User: Which surface of the target, the medium/long-chain acyl-CoA thioesterase YigI, does this antibody Fv cover?

Target: MDQKTLEHLPPIHHHLGGHNIYWNDKNTELTIHYTALESFTNPRGTVEGGMICAMLDDVMGLFAFLANDSKPATTINLTMDFLRPCAVGEVLTKCRFIKQGKTVLNLESEAWQNNKMIARSTANFLVLD

Starting Fv: VH: QVQLQQSGAELMKPGASVKISCKATGYTYTFLFIEWVKQRPGHGLEWIGEIIVDKGITNYNEKFKGKATFTADTSSNTAYMQLSSLTSEDSAVYYCARESEEYPGTIAYWGQGTSVTVSS VL: DIKMTQSPSSMYASLGERVTITCKASQDIGNQLSWFQQKPGKSPKTLIYRADKLADGVPSRFSGSGSGQDYSLTISSLEYEDMGIYYCLQNFYDPATFGSGTKLEIK

Folding the sequences together gives this model.
Amino acid sequence: MDQKTLEHLPPIHHHLGGHNIYWNDKNTELTIHYTALESFTNPRGTVEGGMICAMLDDVMGLFAFLANDSKPATTINLTMDFLRPCAVGEVLTKCRFIKQGKTVLNLESEAWQNNKMIARSTANFLVLD
Amino acid sequence: QVQLQQSGAELMKPGASVKISCKATGYTYTFLFIEWVKQRPGHGLEWIGEIIVDKGITNYNEKFKGKATFTADTSSNTAYMQLSSLTSEDSAVYYCARESEEYPGTIAYWGQGTSVTVSS
Amino acid sequence: DIKMTQSPSSMYASLGERVTITCKASQDIGNQLSWFQQKPGKSPKTLIYRADKLADGVPSRFSGSGSGQDYSLTISSLEYEDMGIYYCLQNFYDPATFGSGTKLEIK
């Protein structure tokens, strides 16, 4: 993991249990692992959907910066699909471009646990000057 | 169901400006992306740009900067495109279109088109 | 700007024939390619999203394929209602750019 990535990690990344950040061979997809804690659970004992959303926003935010010439960007909107319950433990996330526009970046991301997709998201980010 | 209703045909003189409306109905979300497309006979289709209606965020094809201006009224879910300093090159059918919610970055629904004719 | 090279510019085909229309992008567009059909005097109608996803209400004889720079639209068995002009569109890079169109006529 390079120094620019380390310097750009916000406190929320660490709070979510973020670790193991790497690119695929083509540098088109960023992966981040998270360790979901028991404190993230709802009354049913599964990880709160809002916490999974935070993980996906975190991987997409970092991707938007690293994959777009380190230009800052801010979330315009984010849409979530919750597909399966998330247990306490390891969560793997992936992010890639749908569209790399000049003003608006369109991203998609996925969350996985035990080799099954538990959530997916799409988002638009406004590129800041 | 989503529908896009455009304003009617316009006959304009050179040098004038025209404003085309695009009203979205059946839409339940607070944010709405509207794409604008130009079609001239024999010249195919050209993307003019887009607006996020509820945020007022615009993104223009460089070819149309200074020619087209997008605005919106979020209370009525209506987008507008103004074309300025009209010439015969601006005679075309203009479409508004909306992106797919399932497949972002794609065009799912098209308006009926607005014909603009600039008399020489 | 991304150039979309669409082939052929026009064609004649018989009812029941398999028809293939191609688009080549000047660079990799991440499968953000759509196909549209336009009949005379009508708005374009979306057929295919993201290279190979069939839009709702489009007959299953239509299919899309391809990746990277090379994409195809296939009609497995041509019907009279399929006459019109077909366009591809890339929307991975700004500005979004269309192919020049393929006029499909039935003989």

Advisor: It covers a patch of strands and an adjoining loop. The heavy chain (HC) rests against target I76, N77, I98, T122 and N124, while the light chain (LC) follows target F97 through K102 and reaches E108. Numbering is sequential along each chain. All structures and binding effects here are model predictions, so experiments might show something different.

User: Is the LC Q32N variant worth pursuing for binding?

Advisor: Yes, it is predicted to bind better and becomes the running best. In CDR-L1, glutamine leans on target I98, whereas asparagine hydrogen-bonds to that residue's backbone. Being one carbon shorter probably puts the amide at a suitable distance from the strand.

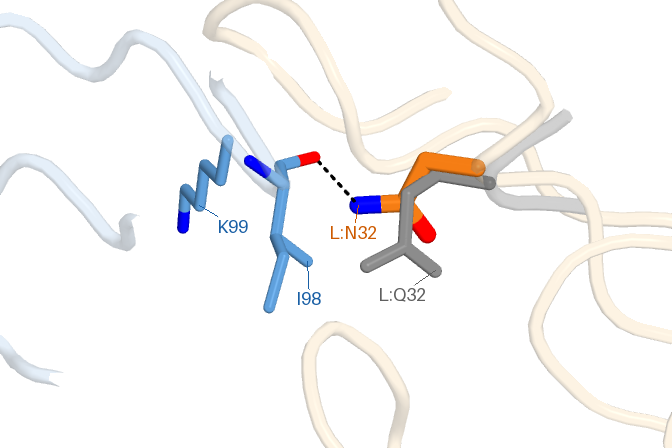
LC Q32N, with the old side chain gray, the new one orange, and target I98 and K99 blue. These views use one predicted model apiece and draw its polar contacts as dashes; the text follows the consensus of the predictions, so the two can differ.

User: Label HC F33L+I57P+G105N as gain, loss or neutral for binding.

Advisor: A large predicted loss. Beforehand, HC I57 sits against target L126, HC F33 grazes target V104 and N124, and HC G105 grazes target I98 and N106. The variant cannot be placed reliably. Proline might distort CDR-H2, but no single change can be blamed.

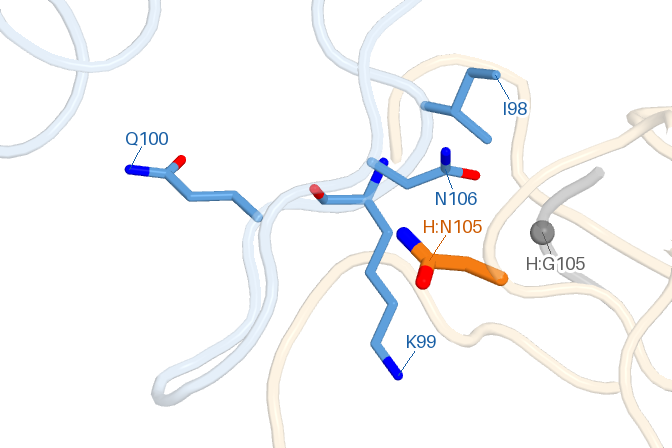
HC G105N, overlaid on the earlier design's pose, near target I98, K99, Q100 and N106.

User: Does HC I57Y gain or lose affinity compared with the running best?

Advisor: It loses a great deal of predicted affinity. Isoleucine contacts target L126, and with tyrosine no dependable binding arrangement emerges. This CDR-H2 position may lack room for a large ring.

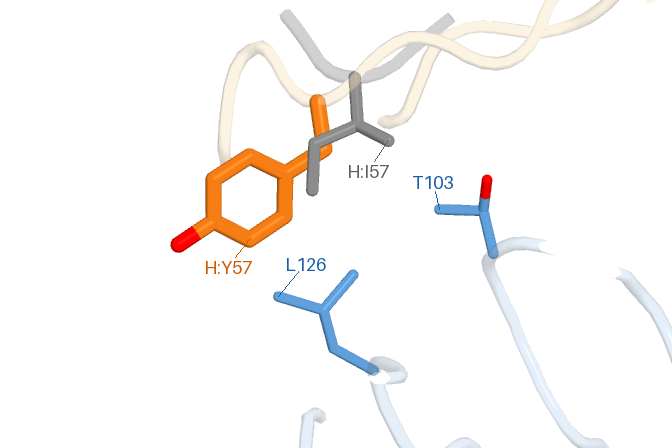
HC I57Y beside target T103 and L126.

User: Is HC P104Q an upgrade?

Advisor: No, more of a predicted sidegrade, so the running best stands. This CDR-H3 residue gives up packing against target I98 and hydrogen-bonds to target T122 instead, apparently an even trade.

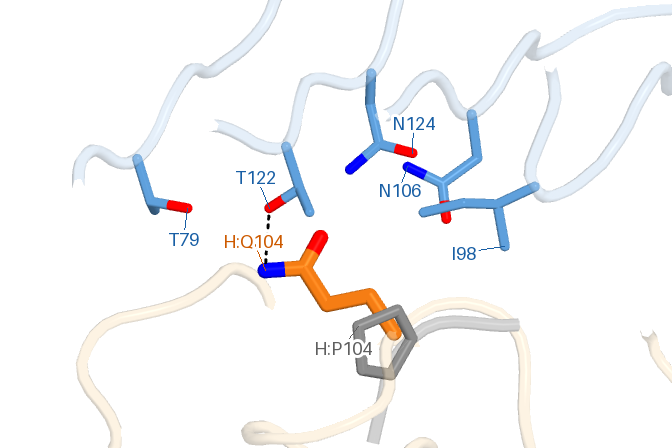
HC P104Q among target T79, I98, N106, T122 and N124.

User: Does HC S100N+P104Q sacrifice binding strength?

Advisor: No, computed strength is roughly preserved, and the running best stays. HC position 100 has no lasting target contact with either side chain. HC Q104 replaces proline's contact at target I98 with hydrogen bonds to target N106, T122 and N124. These may only repay the cost of taking polar groups out of water.

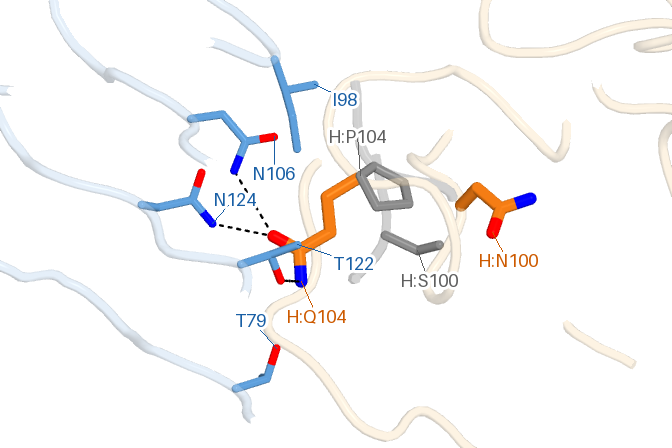
HC S100N+P104Q with target T79, I98, N106, T122 and N124.

User: Is HC S100N alone worth pursuing?

Advisor: Not for binding, which is predicted to be about unchanged. Neither serine nor asparagine engages the target consistently from this CDR-H3 position. The running best still carries only LC Q32N.

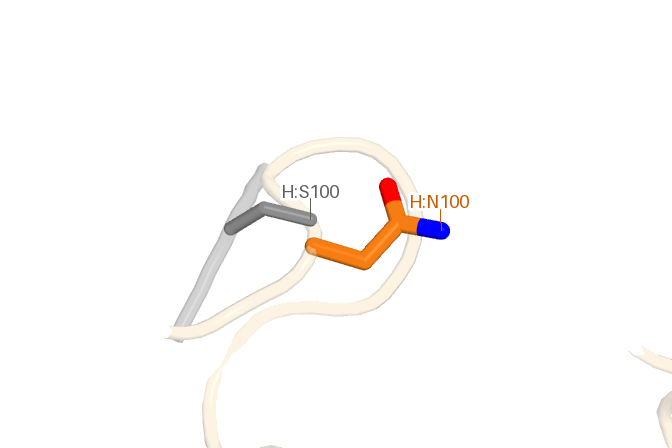
HC S100N, with the old binder overlaid on the new pose and no target residue close enough to draw.

User: How would you label HC F31K + LC N32D: gain, loss or neutral?

Advisor: Loss, and a large one in predicted binding. In the running best, HC F31 lies against target I76 and LC N32 bonds to the target I98 backbone. The variant has no trustworthy pose to compare. Aspartate lacks asparagine's hydrogen-bond donor, which could matter, but so could the new charge in CDR-H1.

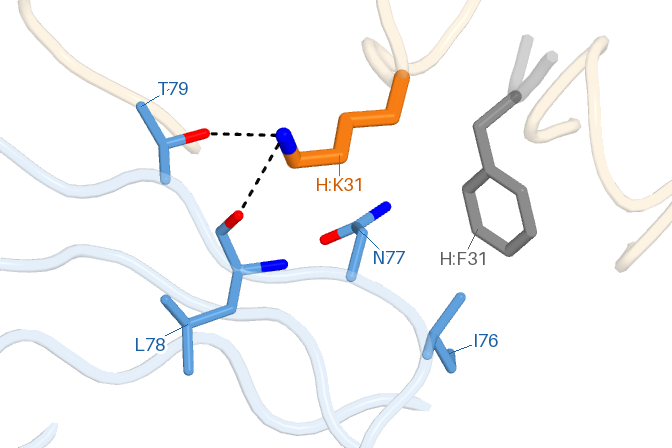
HC F31K near target I76, N77, L78 and T79.

User: Explain whether HC I52W+S100N+P104Q gains or loses affinity against the running best.

Advisor: It gains predicted affinity, and all three changes carry forward. In CDR-H2, isoleucine only brushes target V104, while tryptophan spreads across target I76, N77 and N124. HC Q104 exchanges packing at target I98 for a hydrogen bond to target N106, HC N100 still has no stable contact, and HC F31 loses its packing on target I76. Because the other two changes are neutral together, the broad indole ring is the likely source of the gain, though it may depend on them.

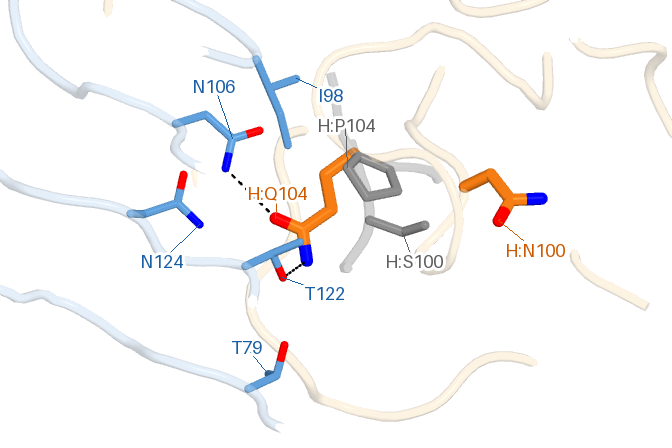
HC S100N+P104Q in this variant, with target T79, I98, N106, T122 and N124.

User: Is HC F31T+L32K an upgrade?

Advisor: Yes, a predicted upgrade, and both changes join the running best. In CDR-H1, threonine gives up phenylalanine's faint contact with target N77, while lysine just reaches target N77 and N124, which leucine does not. Those contacts explain little. Elsewhere, HC I57 now packs against target V104 and HC N59 hydrogen-bonds to target T103, so the pair may help CDR-H2 settle.

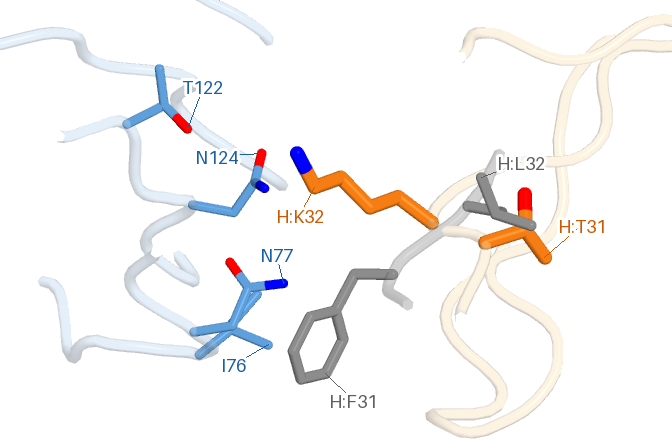
HC F31T+L32K near target I76, N77, T122 and N124.

User: Does HC K55R+G105D + LC N91W sacrifice binding strength?

Advisor: Yes, much of the modelled strength is sacrificed. HC R55 keeps lysine's packing on target I76 and adds a hydrogen bond to its backbone. HC D105 presses on target K99 and N106, where glycine only skims I98 and N106. LC W91 still touches target K99 but loses asparagine's hydrogen bond to it. Packing also disappears between LC F92 and target K99, and between LC Y93 and target Q100. Crowding around that target lysine is plausible, though the changes are not separated.

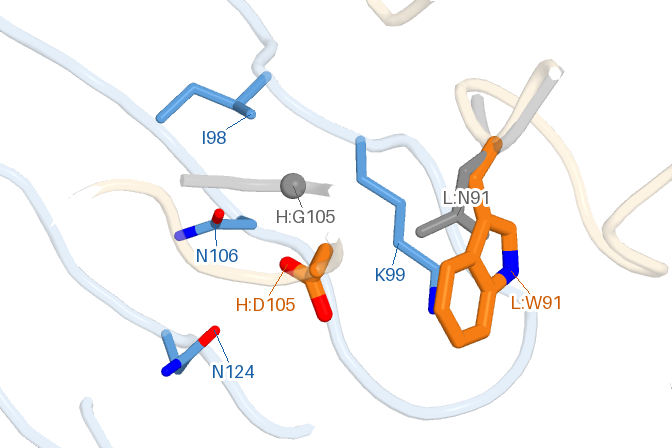
HC G105D + LC N91W with target I98, K99, N106 and N124.

User: Is HC K55N + LC F92I worth pursuing for binding?

Advisor: No, it is expected to bind far worse. HC K55 normally rests on target I76, and LC F92 lies along target F97 through Q100, with a backbone-to-backbone hydrogen bond to Q100. The variant finds no convincing placement. Lost packing on either chain could be responsible.

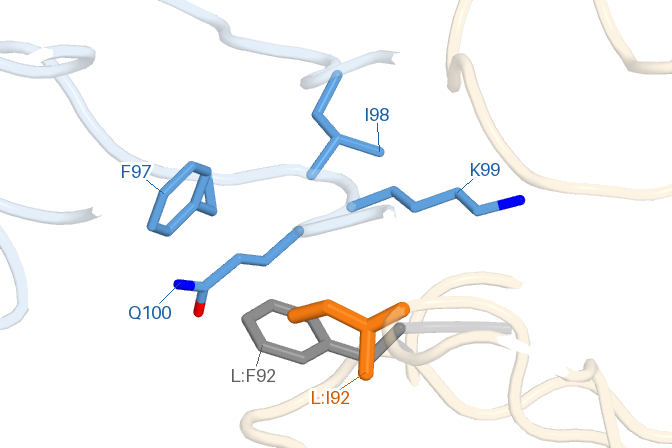
LC F92I, overlaid on the earlier design's pose, beside target F97, I98, K99 and Q100.

User: Label HC Q104N + LC R50K as gain, loss or neutral.

Advisor: A predicted loss. HC N104 packs against target N106, replacing glutamine's light contacts with target I98, N106 and T122. In CDR-L2, lysine retains the salt bridge to target E108 but lacks arginine's packing on target I98. Charge alone may be insufficient there, although the HC change could also contribute.

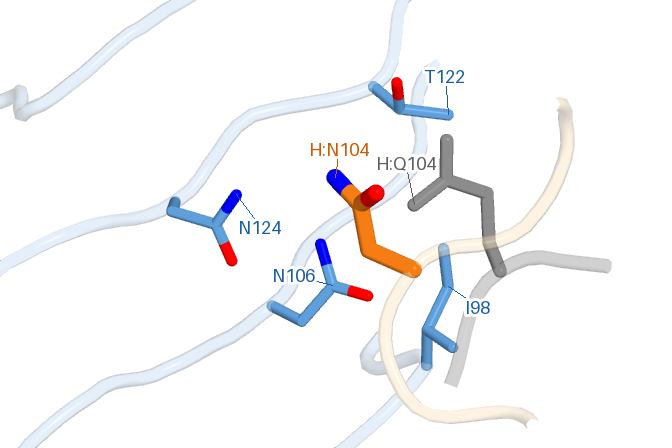
HC Q104N among target I98, N106, T122 and N124.

User: Does LC F92L+Y93R gain or lose affinity relative to the running best?

Advisor: Its computed affinity falls sharply. LC L92 keeps the backbone bond to target Q100 but loses the ring's packing along target F97 through Q100. LC R93 hydrogen-bonds to target Q100 where tyrosine packs against it. The pose shifts, and HC N59 loses its bond to target T103. One or both CDR-L3 rings probably help orient the Fv.

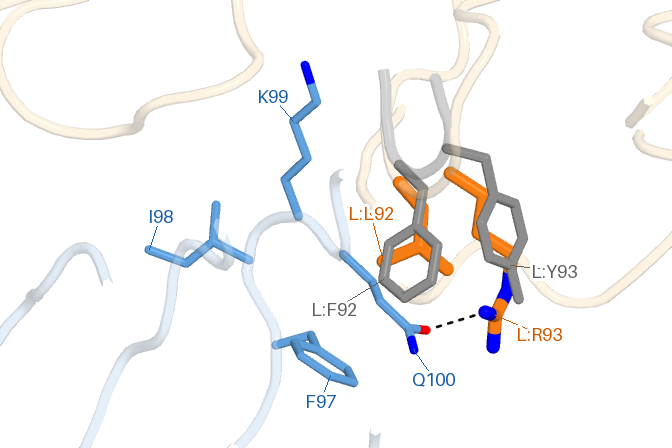
LC F92L+Y93R along target F97, I98, K99 and Q100.

User: Is LC F92Y an upgrade?

Advisor: No, a predicted downgrade. Tyrosine preserves the backbone bond to target Q100 and the packing on target F97 and I98, but no longer packs against K99 or Q100. HC I57 also loses its packing on target V104. The added hydroxyl may make the ring sit differently.

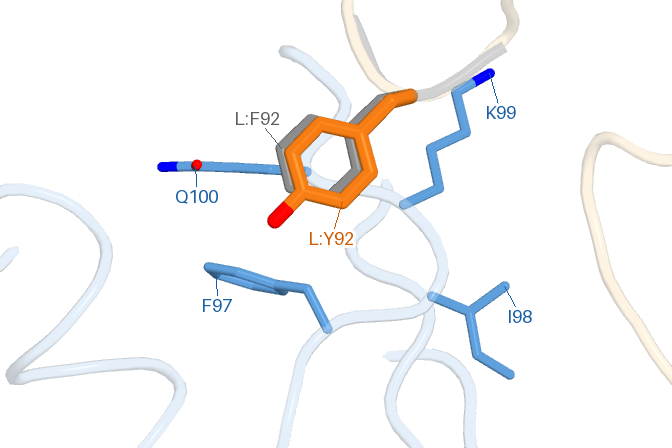
LC F92Y beside target F97, I98, K99 and Q100.

User: Which design is best overall, and what does this target want from a binder?

Advisor: The best carries HC F31T+L32K+I52W+S100N+P104Q + LC Q32N. It is predicted to bind far better than the start, with moderate confidence in the modelled interface.

Its sequence: VH: QVQLQQSGAELMKPGASVKISCKATGYTYTTKFIEWVKQRPGHGLEWIGEIWVDKGITNYNEKFKGKATFTADTSSNTAYMQLSSLTSEDSAVYYCARENEEYQGTIAYWGQGTSVTVSS VL: DIKMTQSPSSMYASLGERVTITCKASQDIGNNLSWFQQKPGKSPKTLIYRADKLADGVPSRFSGSGSGQDYSLTISSLEYEDMGIYYCLQNFYDPATFGSGTKLEIK

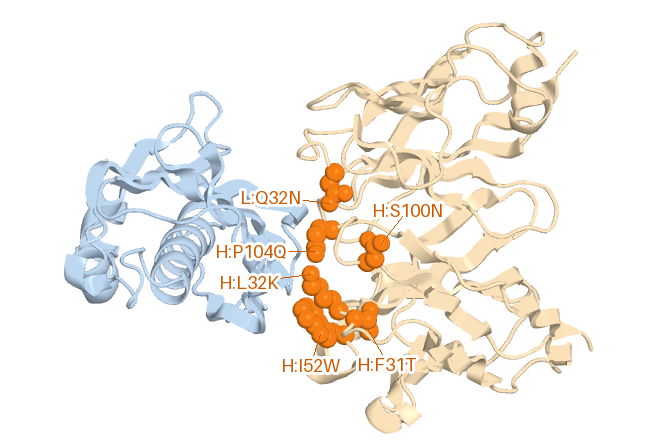
The final complex, with the target pale blue, the binder pale orange and side chains that differ from the start as orange spheres.

The predictions favor a close LC fit along target F97 through K102. That means phenylalanine at LC 92, a short amide at LC 32 for the target I98 backbone, and probably arginine at LC 50 to reach both target I98 and E108. Target K99 takes polar partners: a hydrogen bond from LC N91 and salt bridges from LC D94 and HC E50.

On the HC, they favor tryptophan at 52 over target I76, N77 and N124, isoleucine at 57 against target V104, and HC T31 and K32 as a pair. HC 100 and 104 tolerate the alternatives that carry forward without gaining from them alone.

They argue against tyrosine at HC 57 or LC 92. Less certainly, since these come in combinations, they also disfavor aliphatic residues at LC 92, aspartate at LC 32 and added bulk around target K99.